# Designing a minibinder against a BlaI/MecI/CopY family regulator

The target was a BlaI/MecI/CopY family transcriptional regulator from Bacillota.

Target sequence: MKIEELPITELTIMKIIWDADRPMQLADIYAQTKDVYNKKWQYQTVSTYIRSLVRRGFLHMKQAGRAYDYTPAISEEAYLESIMGYMADFWGKKSLLCLASNLRENEQLTDEEIREIEEILDESEQQ

Starting binder: SSRIRRAIKAAFDISLLIVNVLPNAVEEEAEEEAEEETEEEKRERKEEQERFFQFLFPFLFLIIFLLALAASRQ

Folding the sequences together gives this model.
């Protein structure tokens, strides 16, 4: 399954929720945008990003009393498995593998680590 | 977790932090130097800066990934 590459703004919201490792509500997420990233986003702006993430299938929304709890529908680990694919799309798979090969020749990577990079990139393409 | 996956995680975390924090520092200096600016002009400038740092993300990611590998050497 191919995970959509998120814009940085929405990815920032996801990072806050992934790091919390518990259900979060809009007010908590909003506070973290200020406390962790020093963002000066308005409350409505954060609400809009959260609704977009629910629509895109990145968050589950569940009513909890008068507010909603948000939890990840896509794990950070799953997103990070796809991020090398986004890098391969941008830089070129051959370029990344060439770089990895040069690192191997300079003993900065092992053969197993090269194989791991190849596997990560191959999994990204098969989606 | 493997060294490769730890480097990916570090590159992700650090790159995301940088692209979020740098526009704030640039905006802070622009506000100190700007004398007359409407709220709409300020918003447009800030959005343009954020798009620029969004474009920089894959460059930062690769650089930090390589630095993380070098630091963990093995």
């Amino acid at each position: 399954m191919k995970i959509e590459e998120l814009p940085i703004t929405e990815l920032t919201i996801m990072k806050i929720i992934w790091d919390a490792d518990r259900p979060m509500q809009l007010a908590d997420i909003y506070a973290q945008t200020k406390d962790v990233y020093n963002k000066k986003w308005q409350y409505q702006t954060v609400s809009t990003y959260i609704r977009s993430l629910v629509r895109r299938g990145f968050l589950h929304m569940k009513q909890a009393g008068r507010a909603y709890d948000y939890t990840p529908a896509i794990s950070e680990e799953a997103y990070l498995e796809s991020i090398m694919g986004y890098m391969a799309d941008f830089w070129g798979k051959k370029s990344l593998l060439c770089l990895a090969s040069n690192l191997r020749e300079n003993e900065q990577l092992t053969d197993e680590e090269i194989r791991e990079i190849e596997e990560i990139l191959d999994e990204s393409e098969q989606q | 977790s493997s060294r490769i996956r730890r480097a990916i995680k570090a590159a992700f975390d650090i790159s995301l932090l940088i692209v979020n924090v740098l526009p704030n520092a640039v905006e802070e200096e622009a506000e100190e130097e700007a004398e007359e600016e409407t709220e709409e002009e300020k918003r447009e400038r800030k959005e343009e800066q954020e798009r620029f740092f969004q474009f920089l993300f894959p460059f930062l990611f690769l650089i930090i990934f390589l630095l993380a590998l070098a630091a963990s050497r093995q």

All structures and binding outcomes here were computed, not measured.

## Round 1

The starting binder, the first template, received K to E at position 46 and P to R at position 58, both in helix 2. K46 had no steady contact, while P58 lay against target M87 and F90, with a backbone hydrogen bond to W91.

With these mutations, the binder was predicted to bind more tightly, and it became the template. R58 kept those contacts, packed against target W91 and formed a salt bridge with target E5. Arginine's long stem can cover hydrophobic surface while its tip reaches an acid. This plausibly explained the gain, although E46, still out of contact, was not tested separately.

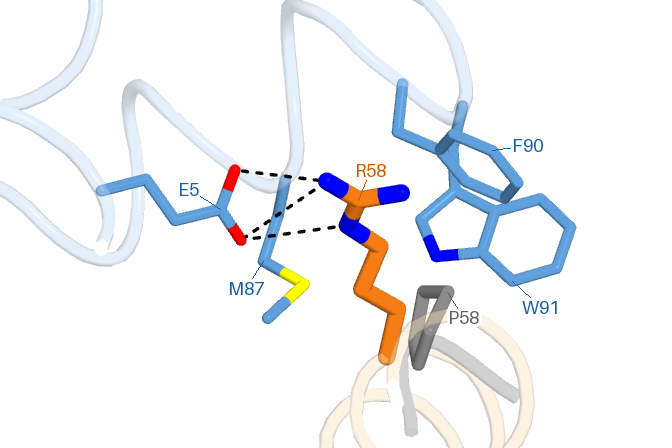
P to R at position 58 near target E5, M87, F90 and W91, with the old side chain gray, the new one orange and target residues blue. Throughout, dashed lines are the polar contacts of just the one model drawn; only those that persist from model to model count as bonds in the text.

## Round 2

The mutations were E to D at position 27, F to L at position 57 and L to N at position 69. E27 grazed target K40 and W41, F57 rested on target I8, I83 and M87, and L69 met target L103 and L109.

The prediction was for far looser binding than the template's. D27 made no steady contact, L57 lost target I8, and N69 lost target L103. Shrinking one hydrophobic side chain and making another polar probably weakened the packing.

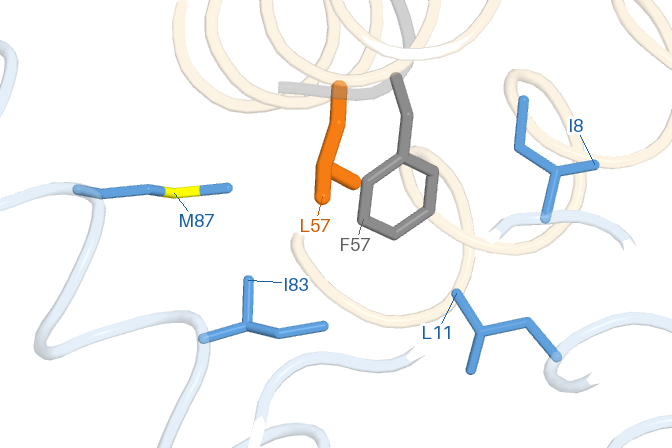
F to L at position 57 near target I8, L11, I83 and M87.

## Round 3

This round made F to V at position 55 and F to R at position 59. Both phenylalanines touched target W91, and F55 also touched F90.

Predicted binding was on par with that of the template, which was kept. V55 still met target F90 and R59 met W91, so neither position seemed to need a ring.

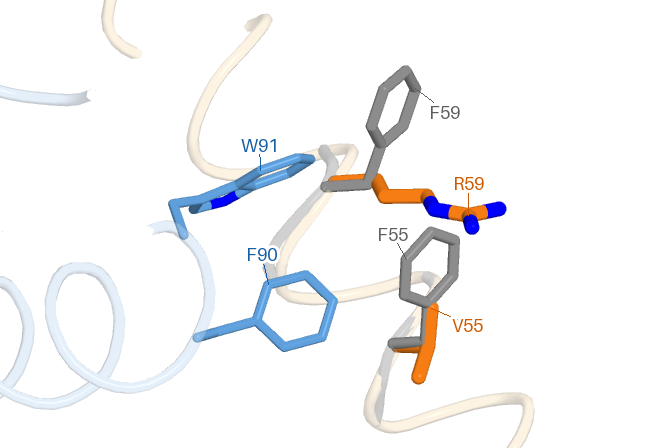
F to V at position 55 and F to R at position 59 near target F90 and W91.

## Round 4

The mutations were P to A at position 23, Q to L at position 54 and A to I at position 70. P23 brushed target K39, Q54 hydrogen-bonded to target E5 and the backbone of I8, and A70 scarcely reached target L103 and Q108.

Once these were in place, the binder was predicted to grip more tightly, and this variant became the template. I70 packed against target L103 and Q108, and L54 traded its hydrogen bonds for packing on target E5. A23 still only brushed target K39, but neighbouring binder N24 gained a hydrogen bond to it. Fuller packing at 70 or a more regular helix 1 without proline may have helped, though neither was isolated.

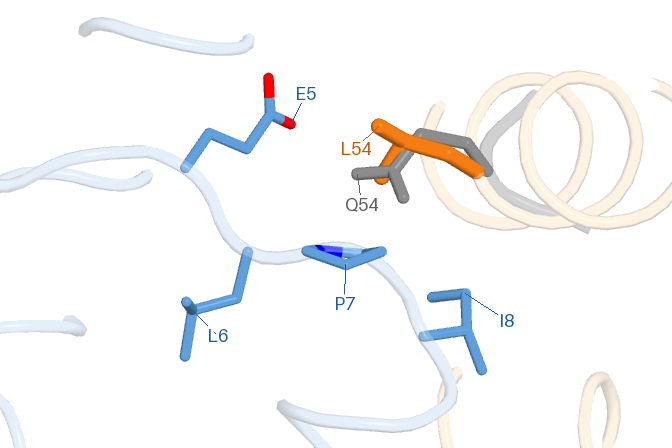
Q to L at position 54 near target E5, L6, P7 and I8.

## Round 5

The template received E to D at position 36, F to R at position 59 and L to I at position 69. Loop residue E36 had no steady contact, F59 touched target W91, and L69 touched target L109.

The variant was modelled as level with the template and was not kept. R59 retained target W91, and I69 met target Q108 and L109, probably preserving the hydrophobic cover. Binder I70 lost target L103 at no evident cost.

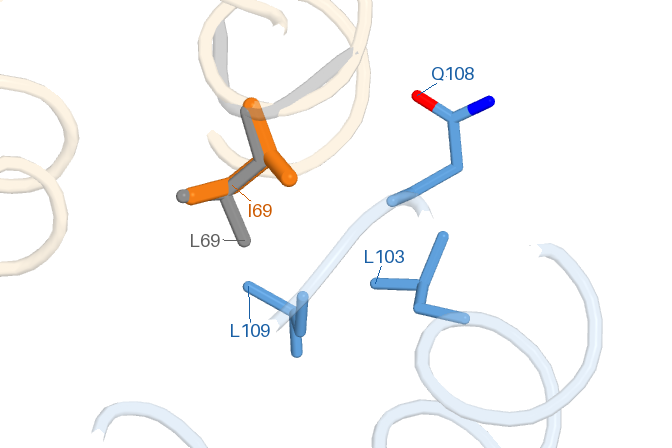
L to I at position 69 near target L103, Q108 and L109.

## Round 6

The mutations were F to V at position 55 and L to V at position 66. F55 lay on target F90, and L66 only skimmed target L99 and L103.

Computed binding matched that of the template, which stayed. V55 kept target F90 and V66 packed on L99, so smaller hydrophobic residues apparently sufficed.

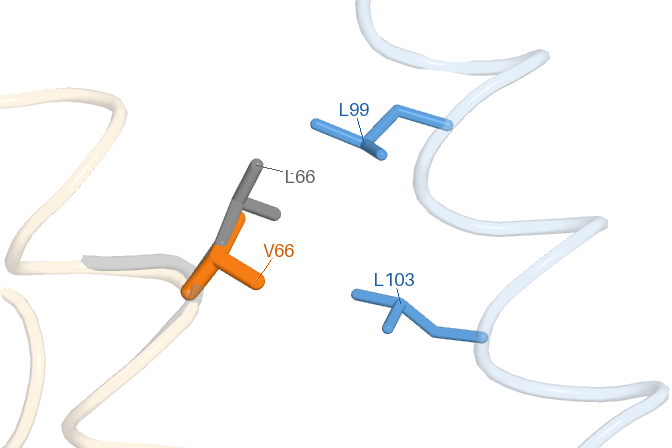
L to V at position 66 near target L99 and L103.

## Round 7

This round combined R to K at position 51, L to V at position 66 and L to E at position 67. Only L66 reached the target, lightly, at L99 and L103.

With these mutations, the binder was expected to bind as before, and the template stood. V66 packed on both target leucines, while binder I70 lost L103. K51 and E67 stayed out of contact, which probably explained why the new charge was tolerated.

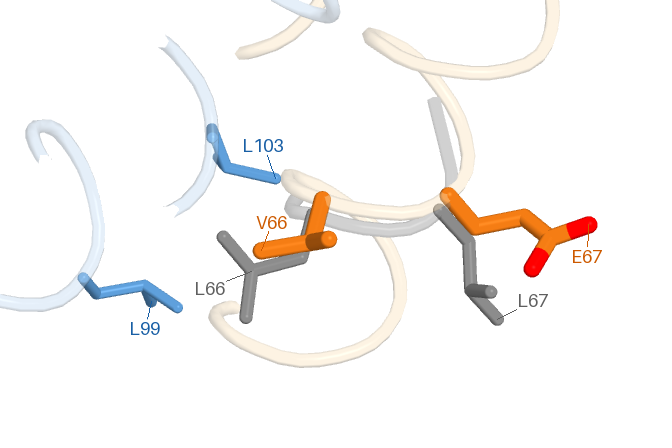
L to V at position 66 and L to E at position 67, shown with target L99 and L103.

## Round 8

The mutations were N to M at position 20, F to L at position 59 and I to T at position 70. N20, in helix 1, hydrogen-bonded to target T12 and K39 and packed on Y37. F59 touched target W91, and I70 touched target L103 and Q108.

The prediction was looser binding than the template's. M20 packed against target T12, Y37 and K39 but made no hydrogen bonds. L59 kept target W91, and T70 kept only target Q108. Since the L103 contact had been lost harmlessly before, the missing hydrogen bonds were the likelier cause.

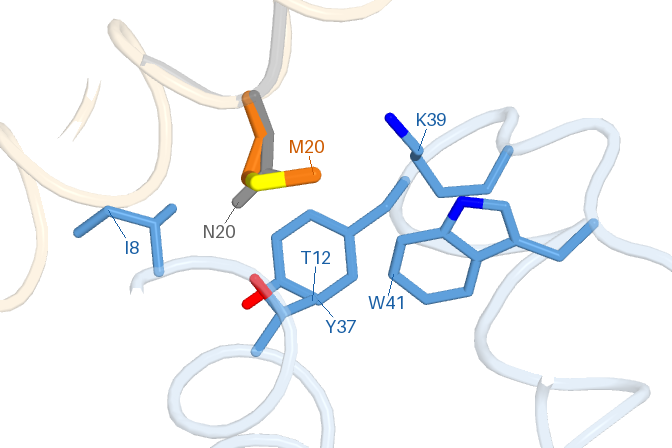
N to M at position 20 near target I8, T12, Y37, K39 and W41.

## Round 9

The template received L to Q at position 16, E to P at position 27 and F to K at position 55. L16 sat against target I8, L11 and K15, E27 grazed target W41, and F55 touched target F90.

Predicted binding was far worse than the template's, and the variant could not be placed reliably on the target. Glutamine would put a polar group on a largely hydrophobic patch, proline could disrupt helix 1, and lysine would add charge beside a ring. Any of these might have contributed.

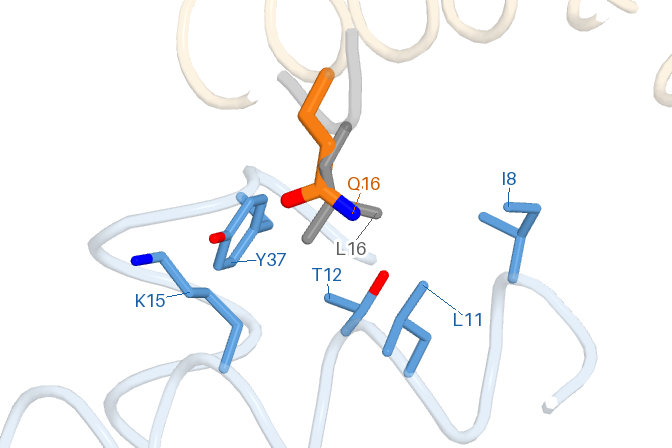
L to Q at position 16, laid onto the template's pose, near target I8, L11, T12, K15 and Y37.

## Round 10

The mutations were E to M at position 50, L to Q at position 54 and F to Y at position 59. These residues had respectively hydrogen-bonded to target T9, packed on target E5 and touched target W91.

Once mutated, the binder was predicted to bind as before, so the template remained. M50 packed on target T9, Q54 hydrogen-bonded to the backbone of target L6 and I8, and Y59 kept target W91. Packing and hydrogen bonding seemed interchangeable here, which argued against L54 having driven the gain in round 4.

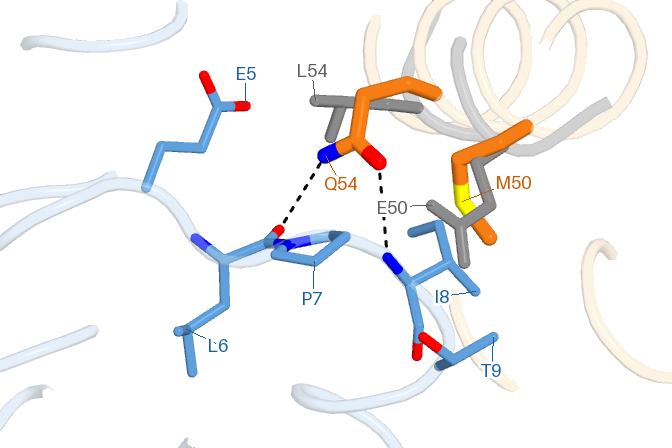
L to Q at position 54 and E to M at position 50 near target E5, L6, P7, I8 and T9.

## Round 11

This round made F to Q at position 12, L to W at position 54 and L to V at position 62. F12 nestled among target L11, K15, W18, Y79, L80 and I83. L54 touched target E5, and L62 touched target W91 and L99.

The variant was computed to bind far more loosely than the template, with no trustworthy binding arrangement. Removing the ring at 12 from its hydrophobic pocket was the leading suspect, although crowding by W54 or the shorter reach of V62 could also have mattered.

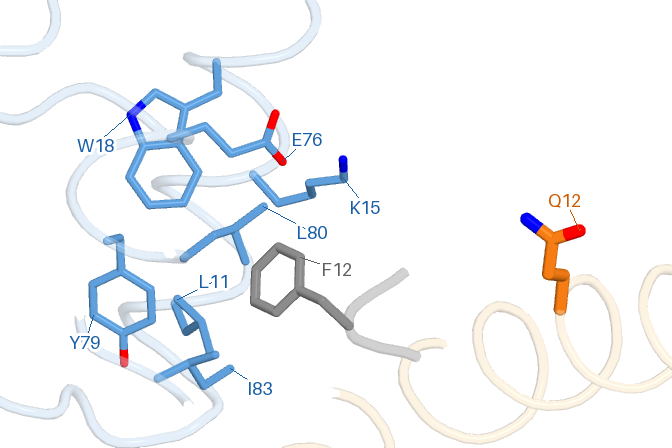
F to Q at position 12, laid onto the template's pose, near target L11, K15, W18, E76, Y79, L80 and I83.

## Round 12

The mutations were R to K at position 3 and F to Y at position 55. R3 formed a salt bridge with target E113 and a hydrogen bond to the backbone of Q108, while F55 lay on target F90.

Predicted binding equalled that of the template, which was retained. K3 kept the salt bridge without the hydrogen bond, and Y55 kept target F90, as might be expected of conservative substitutions.

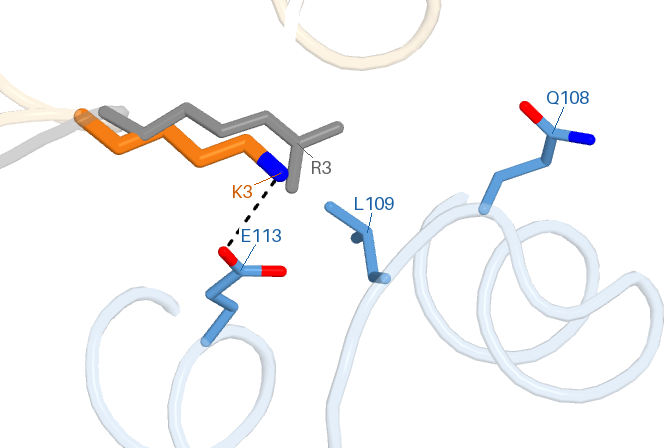
R to K at position 3 near target Q108, L109 and E113.

## Round 13

The template received L to M at position 54 and Q to L at position 74. L54 touched target E5, and the terminal Q74 had no steady contact.

With these in place, the binder was modelled to bind as before, and neither was kept. L74 stayed free, while flexible M54 spread over target E5, P7 and I8. Losses elsewhere, including binder E50's hydrogen bond to target T9, may have offset this.

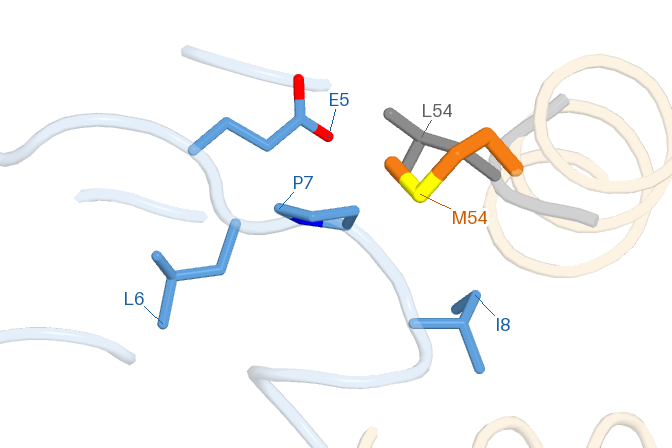
L to M at position 54 near target E5, L6, P7 and I8.

## Round 14

The mutations were R to G at position 3 and I to A at position 4. R3 bonded to target Q108 and E113, and I4 packed on target E113, E116 and I117.

The prediction put this variant level with the template, which stayed. G3 made no steady contact, and A4 merely grazed target E116 and I120. The start of helix 1 apparently contributed little, unless new packing by binder L54, F55 and R58 compensated.

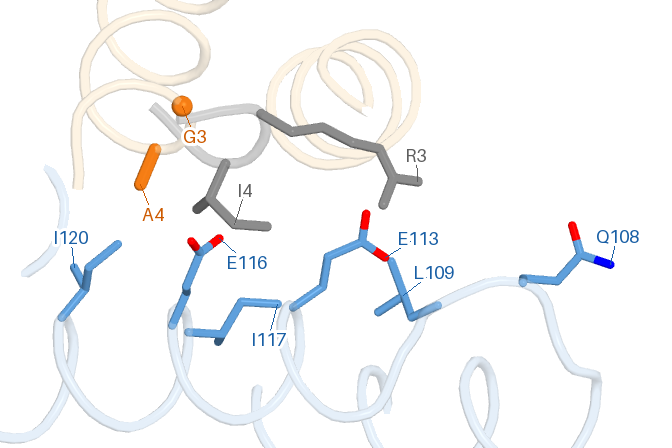
I to A at position 4 and R to G at position 3 near target Q108, L109, E113, E116, I117 and I120.

## Round 15

This round made F to V at position 53 and Q to I at position 74. F53 lightly touched target I8, and Q74 had no steady partner.

Computed binding was on par with the template's, so neither mutation was adopted. I74 remained free, and V53 packed on target I8 while binder V19 lost that contact, perhaps an even exchange.

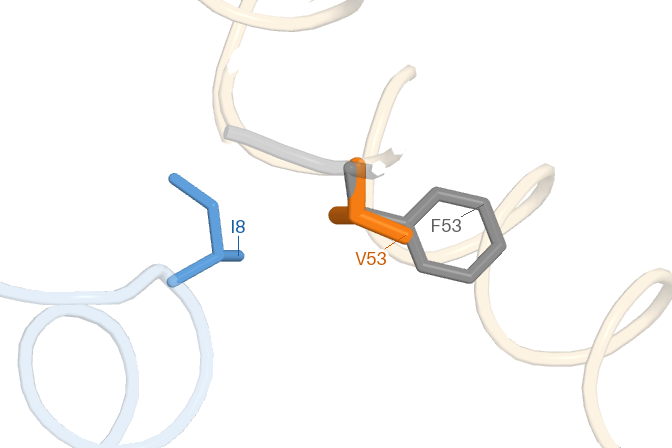
F to V at position 53 near target I8.

## Round 16

The mutations were E to K at position 47, F to I at position 59 and L to E at position 67. Only F59 had a steady contact, with target W91.

Thus mutated, the binder was predicted to bind as before, and the template stood. I59 kept target W91, and the new charges stayed off the interface, probably leaving it undisturbed.

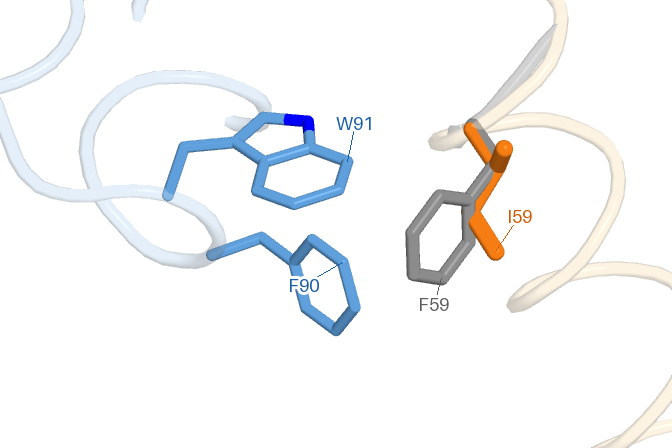
F to I at position 59 near target F90 and W91.

## The final design and what the target wants

The best design was the round 4 variant, carrying E46, R58, A23, L54 and I70. It was predicted to bind far better than the starting binder, with a confidently modelled interface.

Final binder: SSRIRRAIKAAFDISLLIVNVLANAVEEEAEEEAEEETEEEKREREEEQERFFLFLFRFLFLIIFLLALIASRQ

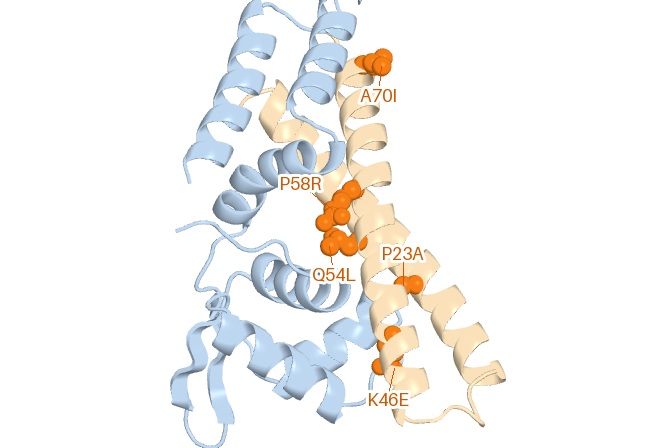
The final complex, with the target pale blue, the binder pale orange and side chains that differ from the start as orange spheres.

The predictions favored a hydrophobic core shared between the binder's helices. Binder F12 filled the pocket around target L11, W18, L80 and I83, and binder L16 and F57 covered target I8. Binder L62 met target W91 and L99, and position 69 suited leucine or isoleucine against target L109. Binder I8 and F61 also packed on target M84 but were never varied.

Around this core, the predictions favored a hydrogen-bonding residue at binder position 20 for target T12 and K39, arginine at 58 reaching target E5, and possibly isoleucine at 70. Binder positions 3, 4, 50, 53, 55, 59 and 66 tolerated substitution, and 54 accepted glutamine, leucine or methionine.

The predictions disfavored variants with polar residues at binder positions 12, 16 or 69, smaller ones at 57 or 62, methionine at 20, tryptophan at 54, lysine at 55, threonine at 70, or aspartate or proline at 27. Each came with other mutations, so its individual cost remained an inference.